Engineer: This site on a Nif11 domain-containing protein from Bacillota mixes greasy helical side chains with many lysines. How does a nanobody cover the hydrocarbon while accommodating the charges?

The target is: MDIKKSIEELVDKIKNDKELRDNFTKDPVATVEKLLGVDLPEEQINQIVDAIKAKISLDKISSFFQK

The starting binder is: QVQLVESGGGLVQAGGSLRLSCAVSGRTDNTEVYGWFRQAPGKEREFVAGIYLPYGIAYVADSAKGRFTISRDNAKNSVYLQMDSLKPEDTALYYCAAREGSPDGSWNYANAPVYWGQGTQVTVSS

The two are predicted to dock like this:
């Protein structure tokens, strides 16, 4: 399983859907649980949330290089 | 709309430390990303570090990794660059930069302005 590819796919879904963006802002854990559709231990969900936040942050900071 | 004023630069010997401050004022409610850039004489301006404020997550350029830290003090509307283990190669004019987020919460930055401060000089002597 390619965890990096899975995170990029989740970020793309959130990026392209206003409701998902709003929900991730309010309750990132619940949003990730809904997107995955499986029950995972809280620690694993939090790790996925943290990875999504890191990717979003990198994309946002990379905006300094966009025209 | 957003004004950025850098301070904390100066002359320091190699191996020393400096802390740069970026005072942020004006309309800041839609400003999500802050960064530090630097420009040495005869070189292009280069990225040093950036921070995405809503999550507090930062990225640092490879040339500064392990030596520089970007941070935000939410109470003081300031962004900082802690510079440790300074080298003569770090000599440059350091700029604070900010980028607005989209008003509707989208992640489309087309046409969003980048705001720049006037810069603060850091000179590292050998």
């Amino acid at each position: 399983m390619d965890i990096k590819k899975s995170i990029e796919e989740l970020v793309d879904k959130i990026k392209n859907d206003k409701e998902l963006r709003d929900n991730f802002t309010k309750d990132p854990v619940a949003t990730v649980e809904k997107l995955l559709g499986v029950d995972l231990p809280e620690e694993q969900i939090n790790q996925i949330v943290d990875a999504i936040k890191a990717k979003i942050s990198l994309d946002k900071i990379s905006s300094f290089f966009q025209k | 709309q957003v004004q950025l004023v850098e301070s904390g630069g100066g002359l320091v010997q190699a191996g020393g430390s400096l802390r740069l401050s970026c005072a942020v004022s004006g309309r800041t409610d839609n400003t999500e990303v802050y960064g530090w850039f630097r420009q040495a004489p005869g070189k292009e301006r280069e990225f040093v570090a950036g921070i995405y404020l809503p999550y507090g997550i930062a990225y640092v350029a490879d040339s500064a990794k392990g030596r520089f830290t970007i941070s935000r003090d939410n109470a003081k509307n300031s962004v900082y660059l802690q510079m440790d283990s300074l080298k003569p190669e770090d000599t440059a004019l350091y700029y604070c930069a900010a980028r607005e987020g989209s008003p509707d919460g989208s992640w489309n930055y087309a046409n969003a302005p980048v705001y720049w401060g006037q810069g603060t000089q850091v000179t590292v002597s050998s």

Analyst: The structures are computed, and every statement about binding rests on a prediction rather than a measurement. Numbering runs sequentially along each chain, not by an antibody scheme. Each trial builds on the best design so far, the reference, and is compared with it.

Engineer: What do V33I in CDR1 and W107G in CDR3 do?

Analyst: Predicted binding is about the same. Like valine, binder Ile33 meets target Lys60, Ile61 and Phe64. Glycine gives up the tryptophan's packing against target Lys15, Arg21, Ile56 and Lys60, while binder Tyr52 gains target Ile61. Neither mutation is kept.

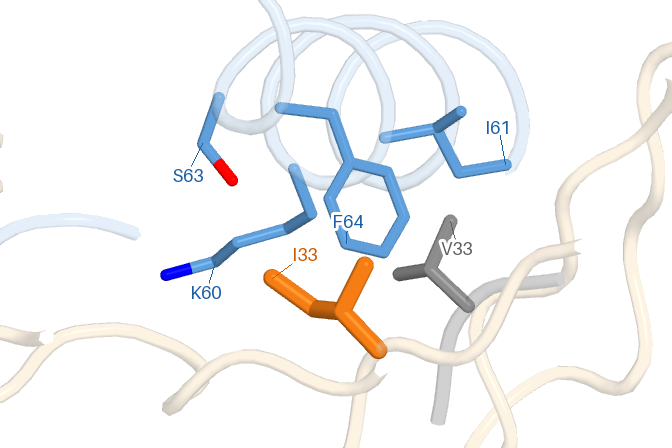
V33I beside target Lys60, Ile61 and Phe64, with the old side chain gray, the new one orange and target residues blue. Throughout, dashed lines are the polar contacts of just the one model drawn; the description keeps to bonds found in a majority of the models.

Engineer: And W107K alone?

Analyst: The modelled interaction hardly changes, so the reference stays. The ring's contacts vanish and a positive charge sits near target Lys15, which suggests that tryptophan contributes little overall.

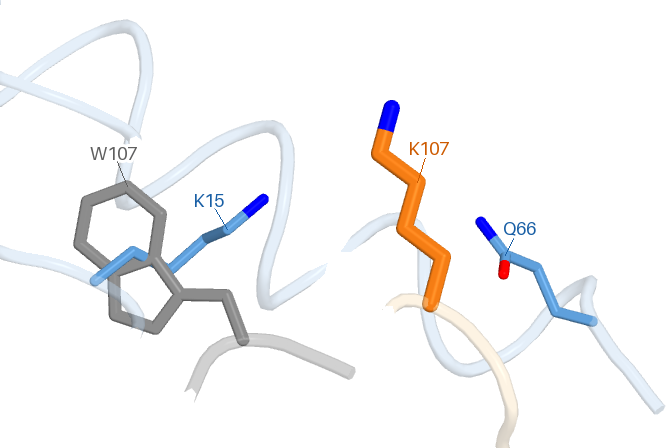
W107K with target Lys15 and Gln66, the old binder overlaid on the new pose.

Engineer: What about V33Y with A98L and W107V in CDR3?

Analyst: That variant is predicted to bind far worse. Binder Tyr33 adds a hydrogen bond to the backbone of target Ser57, but the leucine and valine only graze the target. Crowding at binder position 33 or 98 is possible, though neither is isolated.

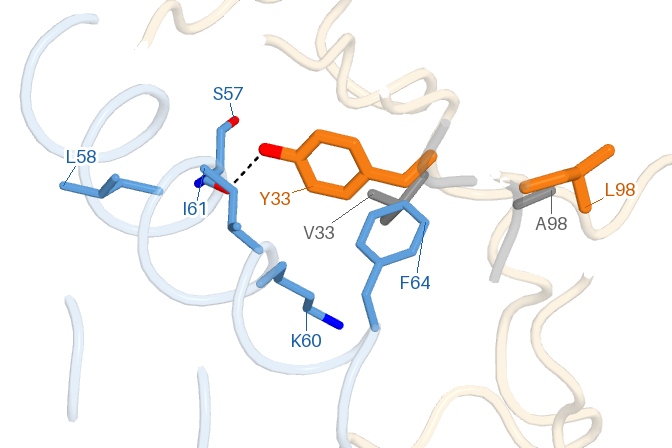
V33Y and A98L with target Ser57, Lys60, Ile61 and Phe64.

Engineer: How does Y52H in CDR2 fare?

Analyst: The modelled interaction gets much weaker. The tyrosine rests against target Ser57 and Lys60, whereas the histidine variant cannot be placed reliably. A smaller, more polar ring may cover this stretch of helix poorly.

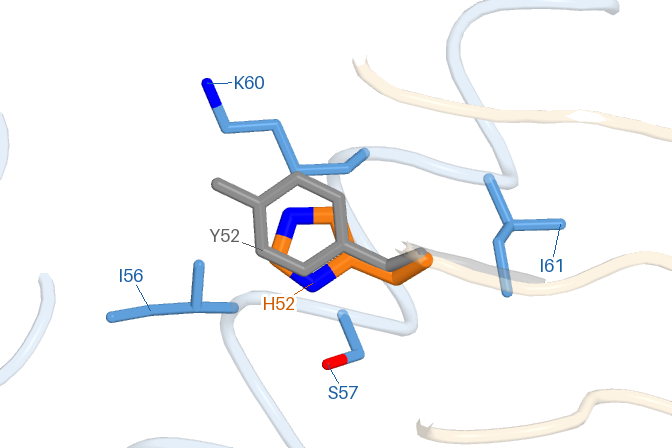
Y52H overlaid on the earlier pose, near target Ser57, Lys60 and Ile61.

Engineer: Suppose E32T in CDR1 comes with I51D in CDR2?

Analyst: Predicted binding is far worse, and the pose becomes uncertain. The original residues only brush target Lys60 and Ile61, respectively. Losing an acid near lysine could matter, as could putting a charge where isoleucine may support the binder's fold.

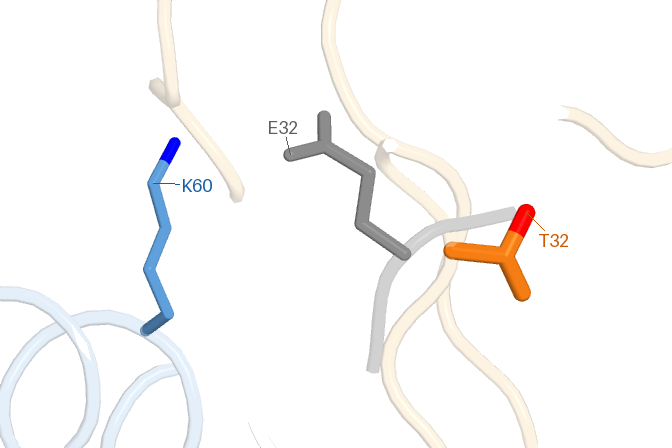
E32T overlaid on the earlier pose, beside target Lys60.

Engineer: What follows from R99L, G105R and S106N, all in CDR3?

Analyst: A much weaker modelled interaction, in a different pose. Binder Arg99's hydrogen bonds to the backbone of target Ser63 and Gln66 disappear, as does binder Gly105's backbone bond to target Arg21. The leucine lies against target Ser57 and Ile61 instead, and the other new residues find no lasting partner.

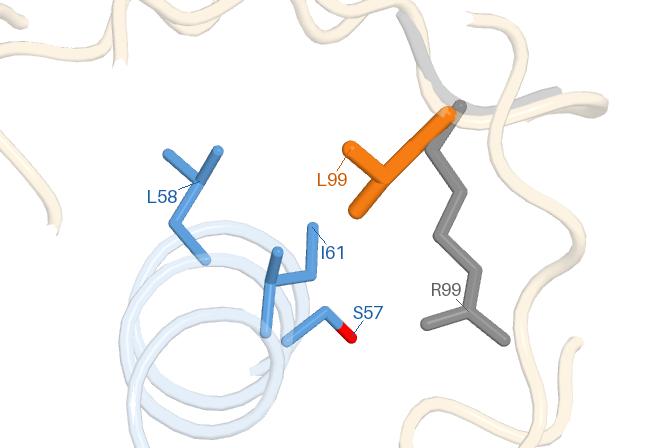
R99L with target Ser57, Leu58 and Ile61, the old binder overlaid on the new pose.

Engineer: And W107Y?

Analyst: It is predicted to bind better and becomes the reference. Binder Tyr107 keeps target Lys15 and Lys60, trading Arg21 and Ile56 for Asp59, while binder Tyr52 gains target Ile61. A smaller ring with a hydroxyl plausibly suits this charged patch, offering a flat face to lysine chains and a polar tip to their surroundings.

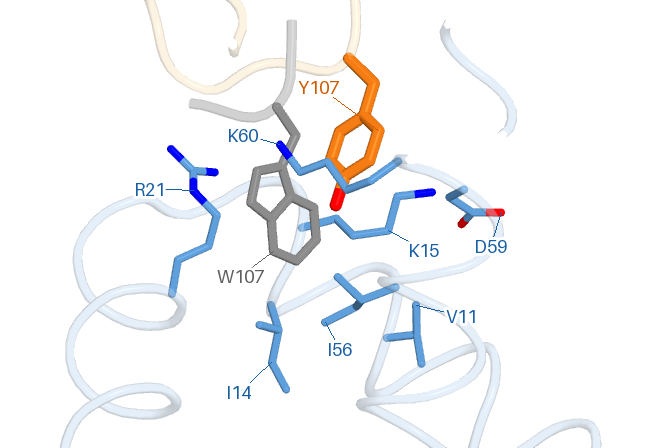
W107Y among target Lys15, Arg21, Ile56, Asp59 and Lys60.

Engineer: What about V33I and G35L in CDR1, plus I51F?

Analyst: Together they make the modelled interaction far weaker. Binder Leu35 and Trp116 reach target Phe64, but binder residue 33 loses it, and CDR3 loses contacts with target Asp59, Ser63 and Gln66. The added bulk may disturb how the helix seats.

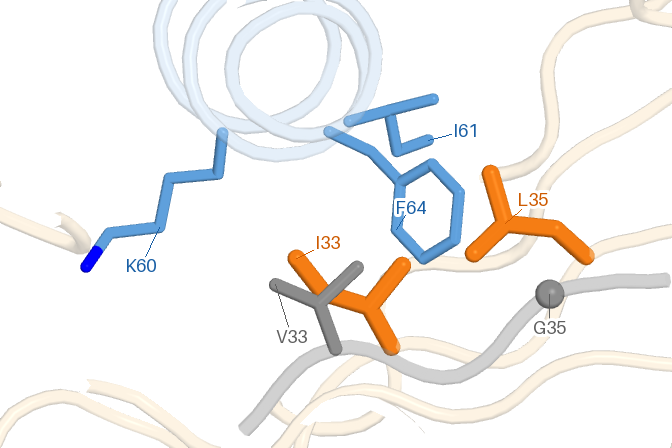
V33I and G35L with target Lys60, Ile61 and Phe64.

Engineer: How does Y52Q compare?

Analyst: It is predicted to bind much worse. Glutamine forms a hydrogen bond with target Ser57 but loses the ring's packing against target Lys60. Taken with histidine, this suggests that the position needs tyrosine's broad surface more than a polar contact.

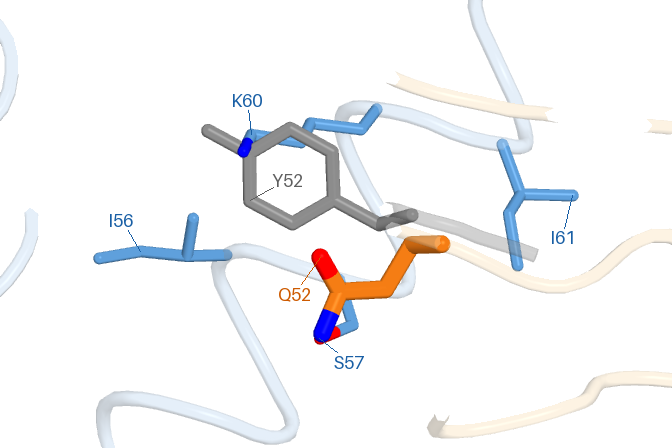
Y52Q beside target Ile56, Ser57, Lys60 and Ile61.

Engineer: What happens with Y107E and Y109M in CDR3?

Analyst: The modelled interaction gets weaker. Glutamate forms a salt bridge with target Lys60 but loses contact with target Asp59, whose like charge may offset the gain. Methionine preserves the packing against target Ser63 and Gln66. Either mutation could be responsible.

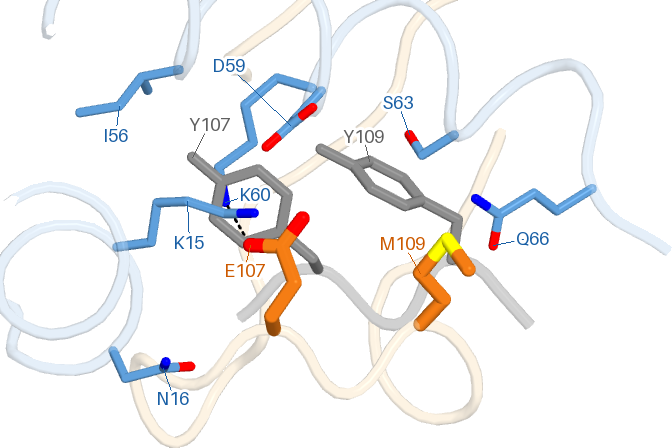
Y107E and Y109M with target Lys15, Asp59, Lys60, Ser63 and Gln66.

Engineer: And Y52V and Y59T in CDR2, with Y109H?

Analyst: Predicted binding is far worse, with no dependable pose. The replaced tyrosines cover the target from Ala54 to Gln66. Losing binder Tyr52 could be enough, judging from its single mutations, but this trial cannot separate the effects.

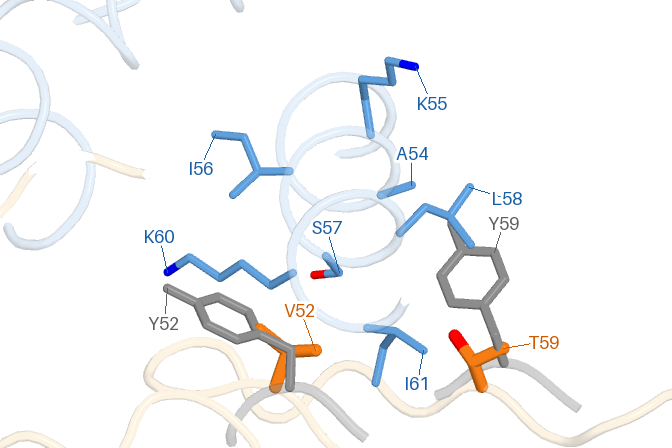
Y52V and Y59T with target Ala54, Ser57, Leu58, Lys60 and Ile61.

Engineer: What do Y55F in CDR2 and Y109N give?

Analyst: The modelled interaction gets stronger, and both enter the reference. Binder Phe55 keeps target Phe24, Lys53 and Ile56 and adds Thr25, so shedding the hydroxyl may suit this largely nonpolar spot. Binder Asn109 exchanges packing for a hydrogen bond to target Ser63. The credit belongs to the pair.

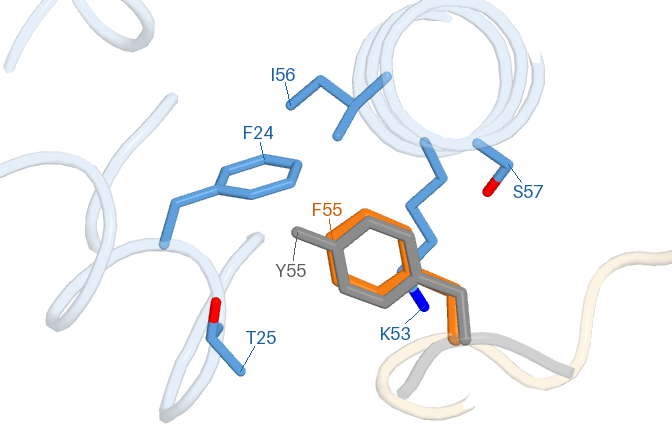
Y55F among target Phe24, Thr25, Lys53 and Ile56.

Engineer: What about Y59S with R99M and A110D in CDR3?

Analyst: This combination is predicted to bind worse. Serine retains target Ile61 but loses tyrosine's packing against Ser57 and Leu58 and its bond to the Ala54 backbone. Methionine keeps target Phe64 without arginine's bond to Ser63, and aspartate only skims target Lys67.

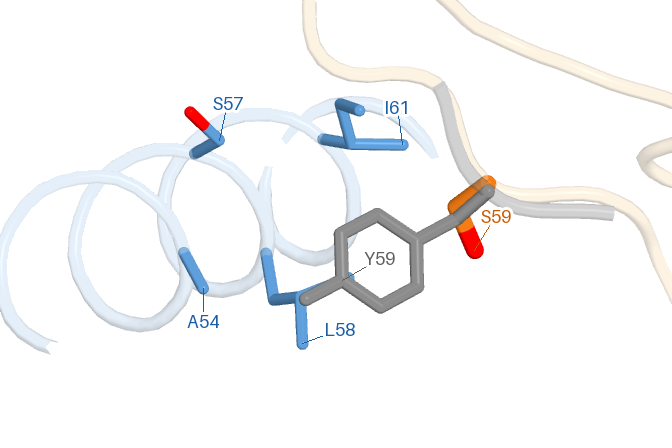
Y59S with target Ala54, Ser57, Leu58 and Ile61.

Engineer: And I51M alone?

Analyst: Predicted binding is essentially unchanged, and the reference stands. Both side chains are hydrophobic and scarcely reach target Ile61.

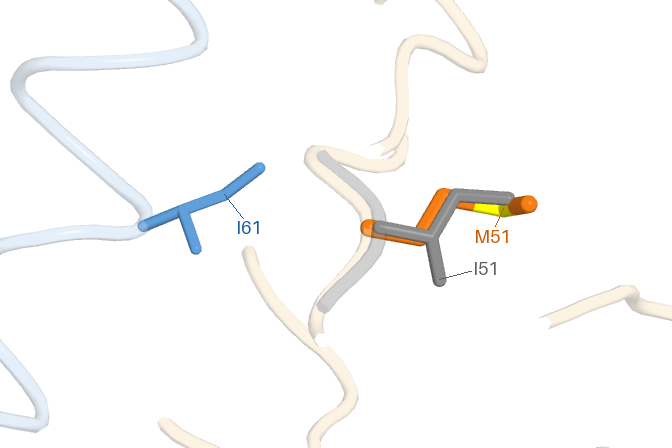
I51M beside target Ile61.

Engineer: How do Y59N, A98G and S106G fare?

Analyst: The modelled interaction becomes much weaker. Asparagine holds only target Ile61, and CDR3 loses hydrogen bonds to target Lys60 and Ser63. Binder positions 98 and 106 have little target contact before or after, so the glycines may act by loosening the loop.

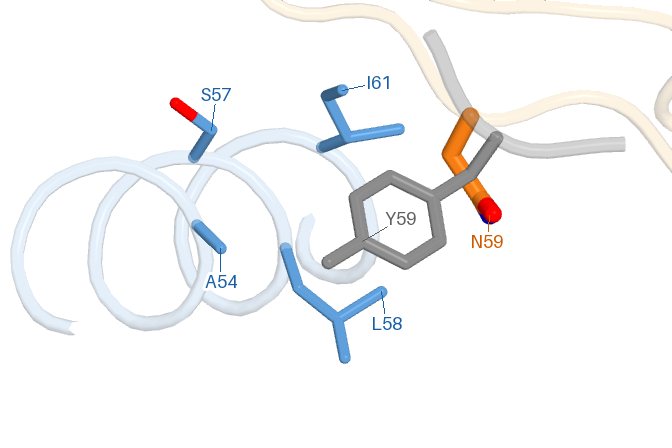
Y59N with target Ala54, Ser57, Leu58 and Ile61.

Engineer: What about Y34L in CDR1 with Y59S and R99M?

Analyst: That design is predicted to bind better and becomes the reference. Binder Met99 lies against target Ser63, Phe64 and Lys67, while binder Ser59 again keeps only target Ile61. The same pair fares worse alongside A110D, so Y34L may help, A110D may hurt, or both. Binder residue 34 only grazes target Phe64 either way, so its contacts offer no explanation.

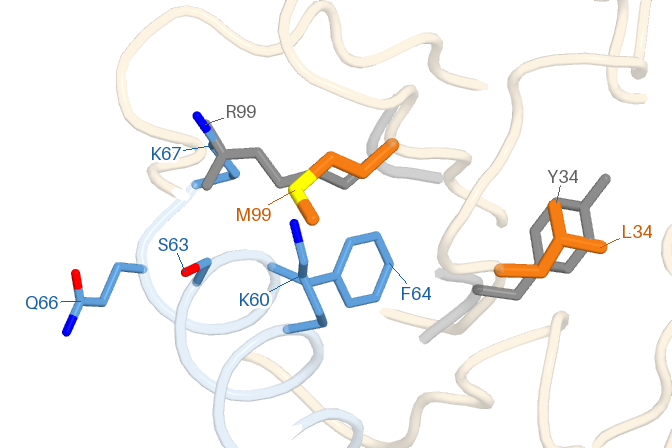
R99M and Y34L with target Lys60, Ser63, Phe64 and Lys67.

Engineer: And F55W?

Analyst: The modelled interaction weakens. Tryptophan keeps target Phe24, Lys53 and Ile56 but, like the original tyrosine, misses Thr25. Phenylalanine seems the closer fit.

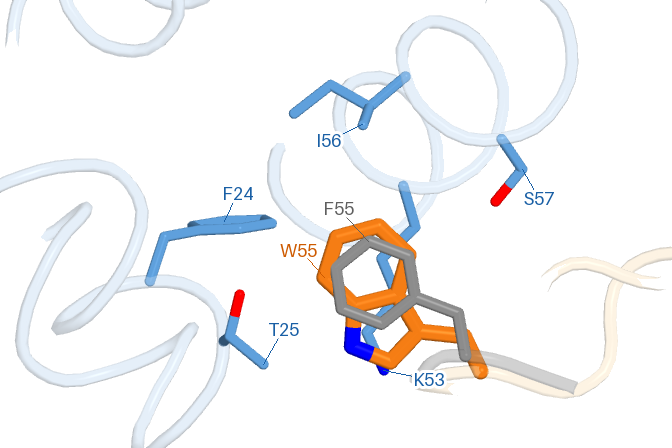
F55W among target Phe24, Thr25, Lys53 and Ile56.

Engineer: Which design comes out best?

Analyst: The one carrying Y34L, Y55F, Y59S, R99M, W107Y and Y109N. It is predicted to bind far better than the start, with a confidently modelled interface: QVQLVESGGGLVQAGGSLRLSCAVSGRTDNTEVLGWFRQAPGKEREFVAGIYLPFGIASVADSAKGRFTISRDNAKNSVYLQMDSLKPEDTALYYCAAMEGSPDGSYNNANAPVYWGQGTQVTVSS

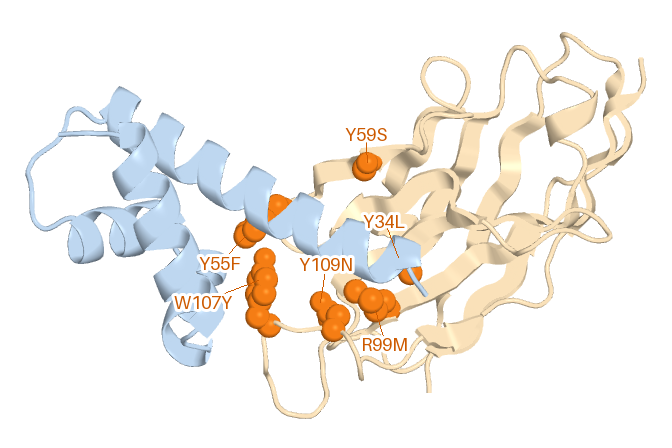
The final complex, with the target pale blue, the binder pale orange and side chains that differ from the start as orange spheres.

Engineer: So what does this target want from a binder?

Analyst: The predictions favor a hydrophobic center with polar partners around it. Binder Val33, Ala97, Met99 and framework Phe37 and Phe47 together cover target Ile61, Phe64 and Phe65. Binder Tyr52 spreads its ring over target Ile56, Ser57, Lys60 and Ile61, and a plain phenyl ring at binder position 55 suits the patch around target Phe24.

For the charges, tyrosine is favored at binder position 107, where it packs among lysines and bonds to target Asp59. Target Lys60 takes a salt bridge from binder Glu32 and a hydrogen bond from binder Asn109, while the CDR3 backbone bonds to target Arg21 and Lys67.

On the binder, the predictions argue against smaller polar residues at 52 and tryptophan at 55. Less certainly, since those mutations come in groups, they disfavor heavy bulk around 33 and 35, charge at 51 and glycines at 98 and 106. A new hydrogen bond or salt bridge need not repay the loss of a well-placed ring.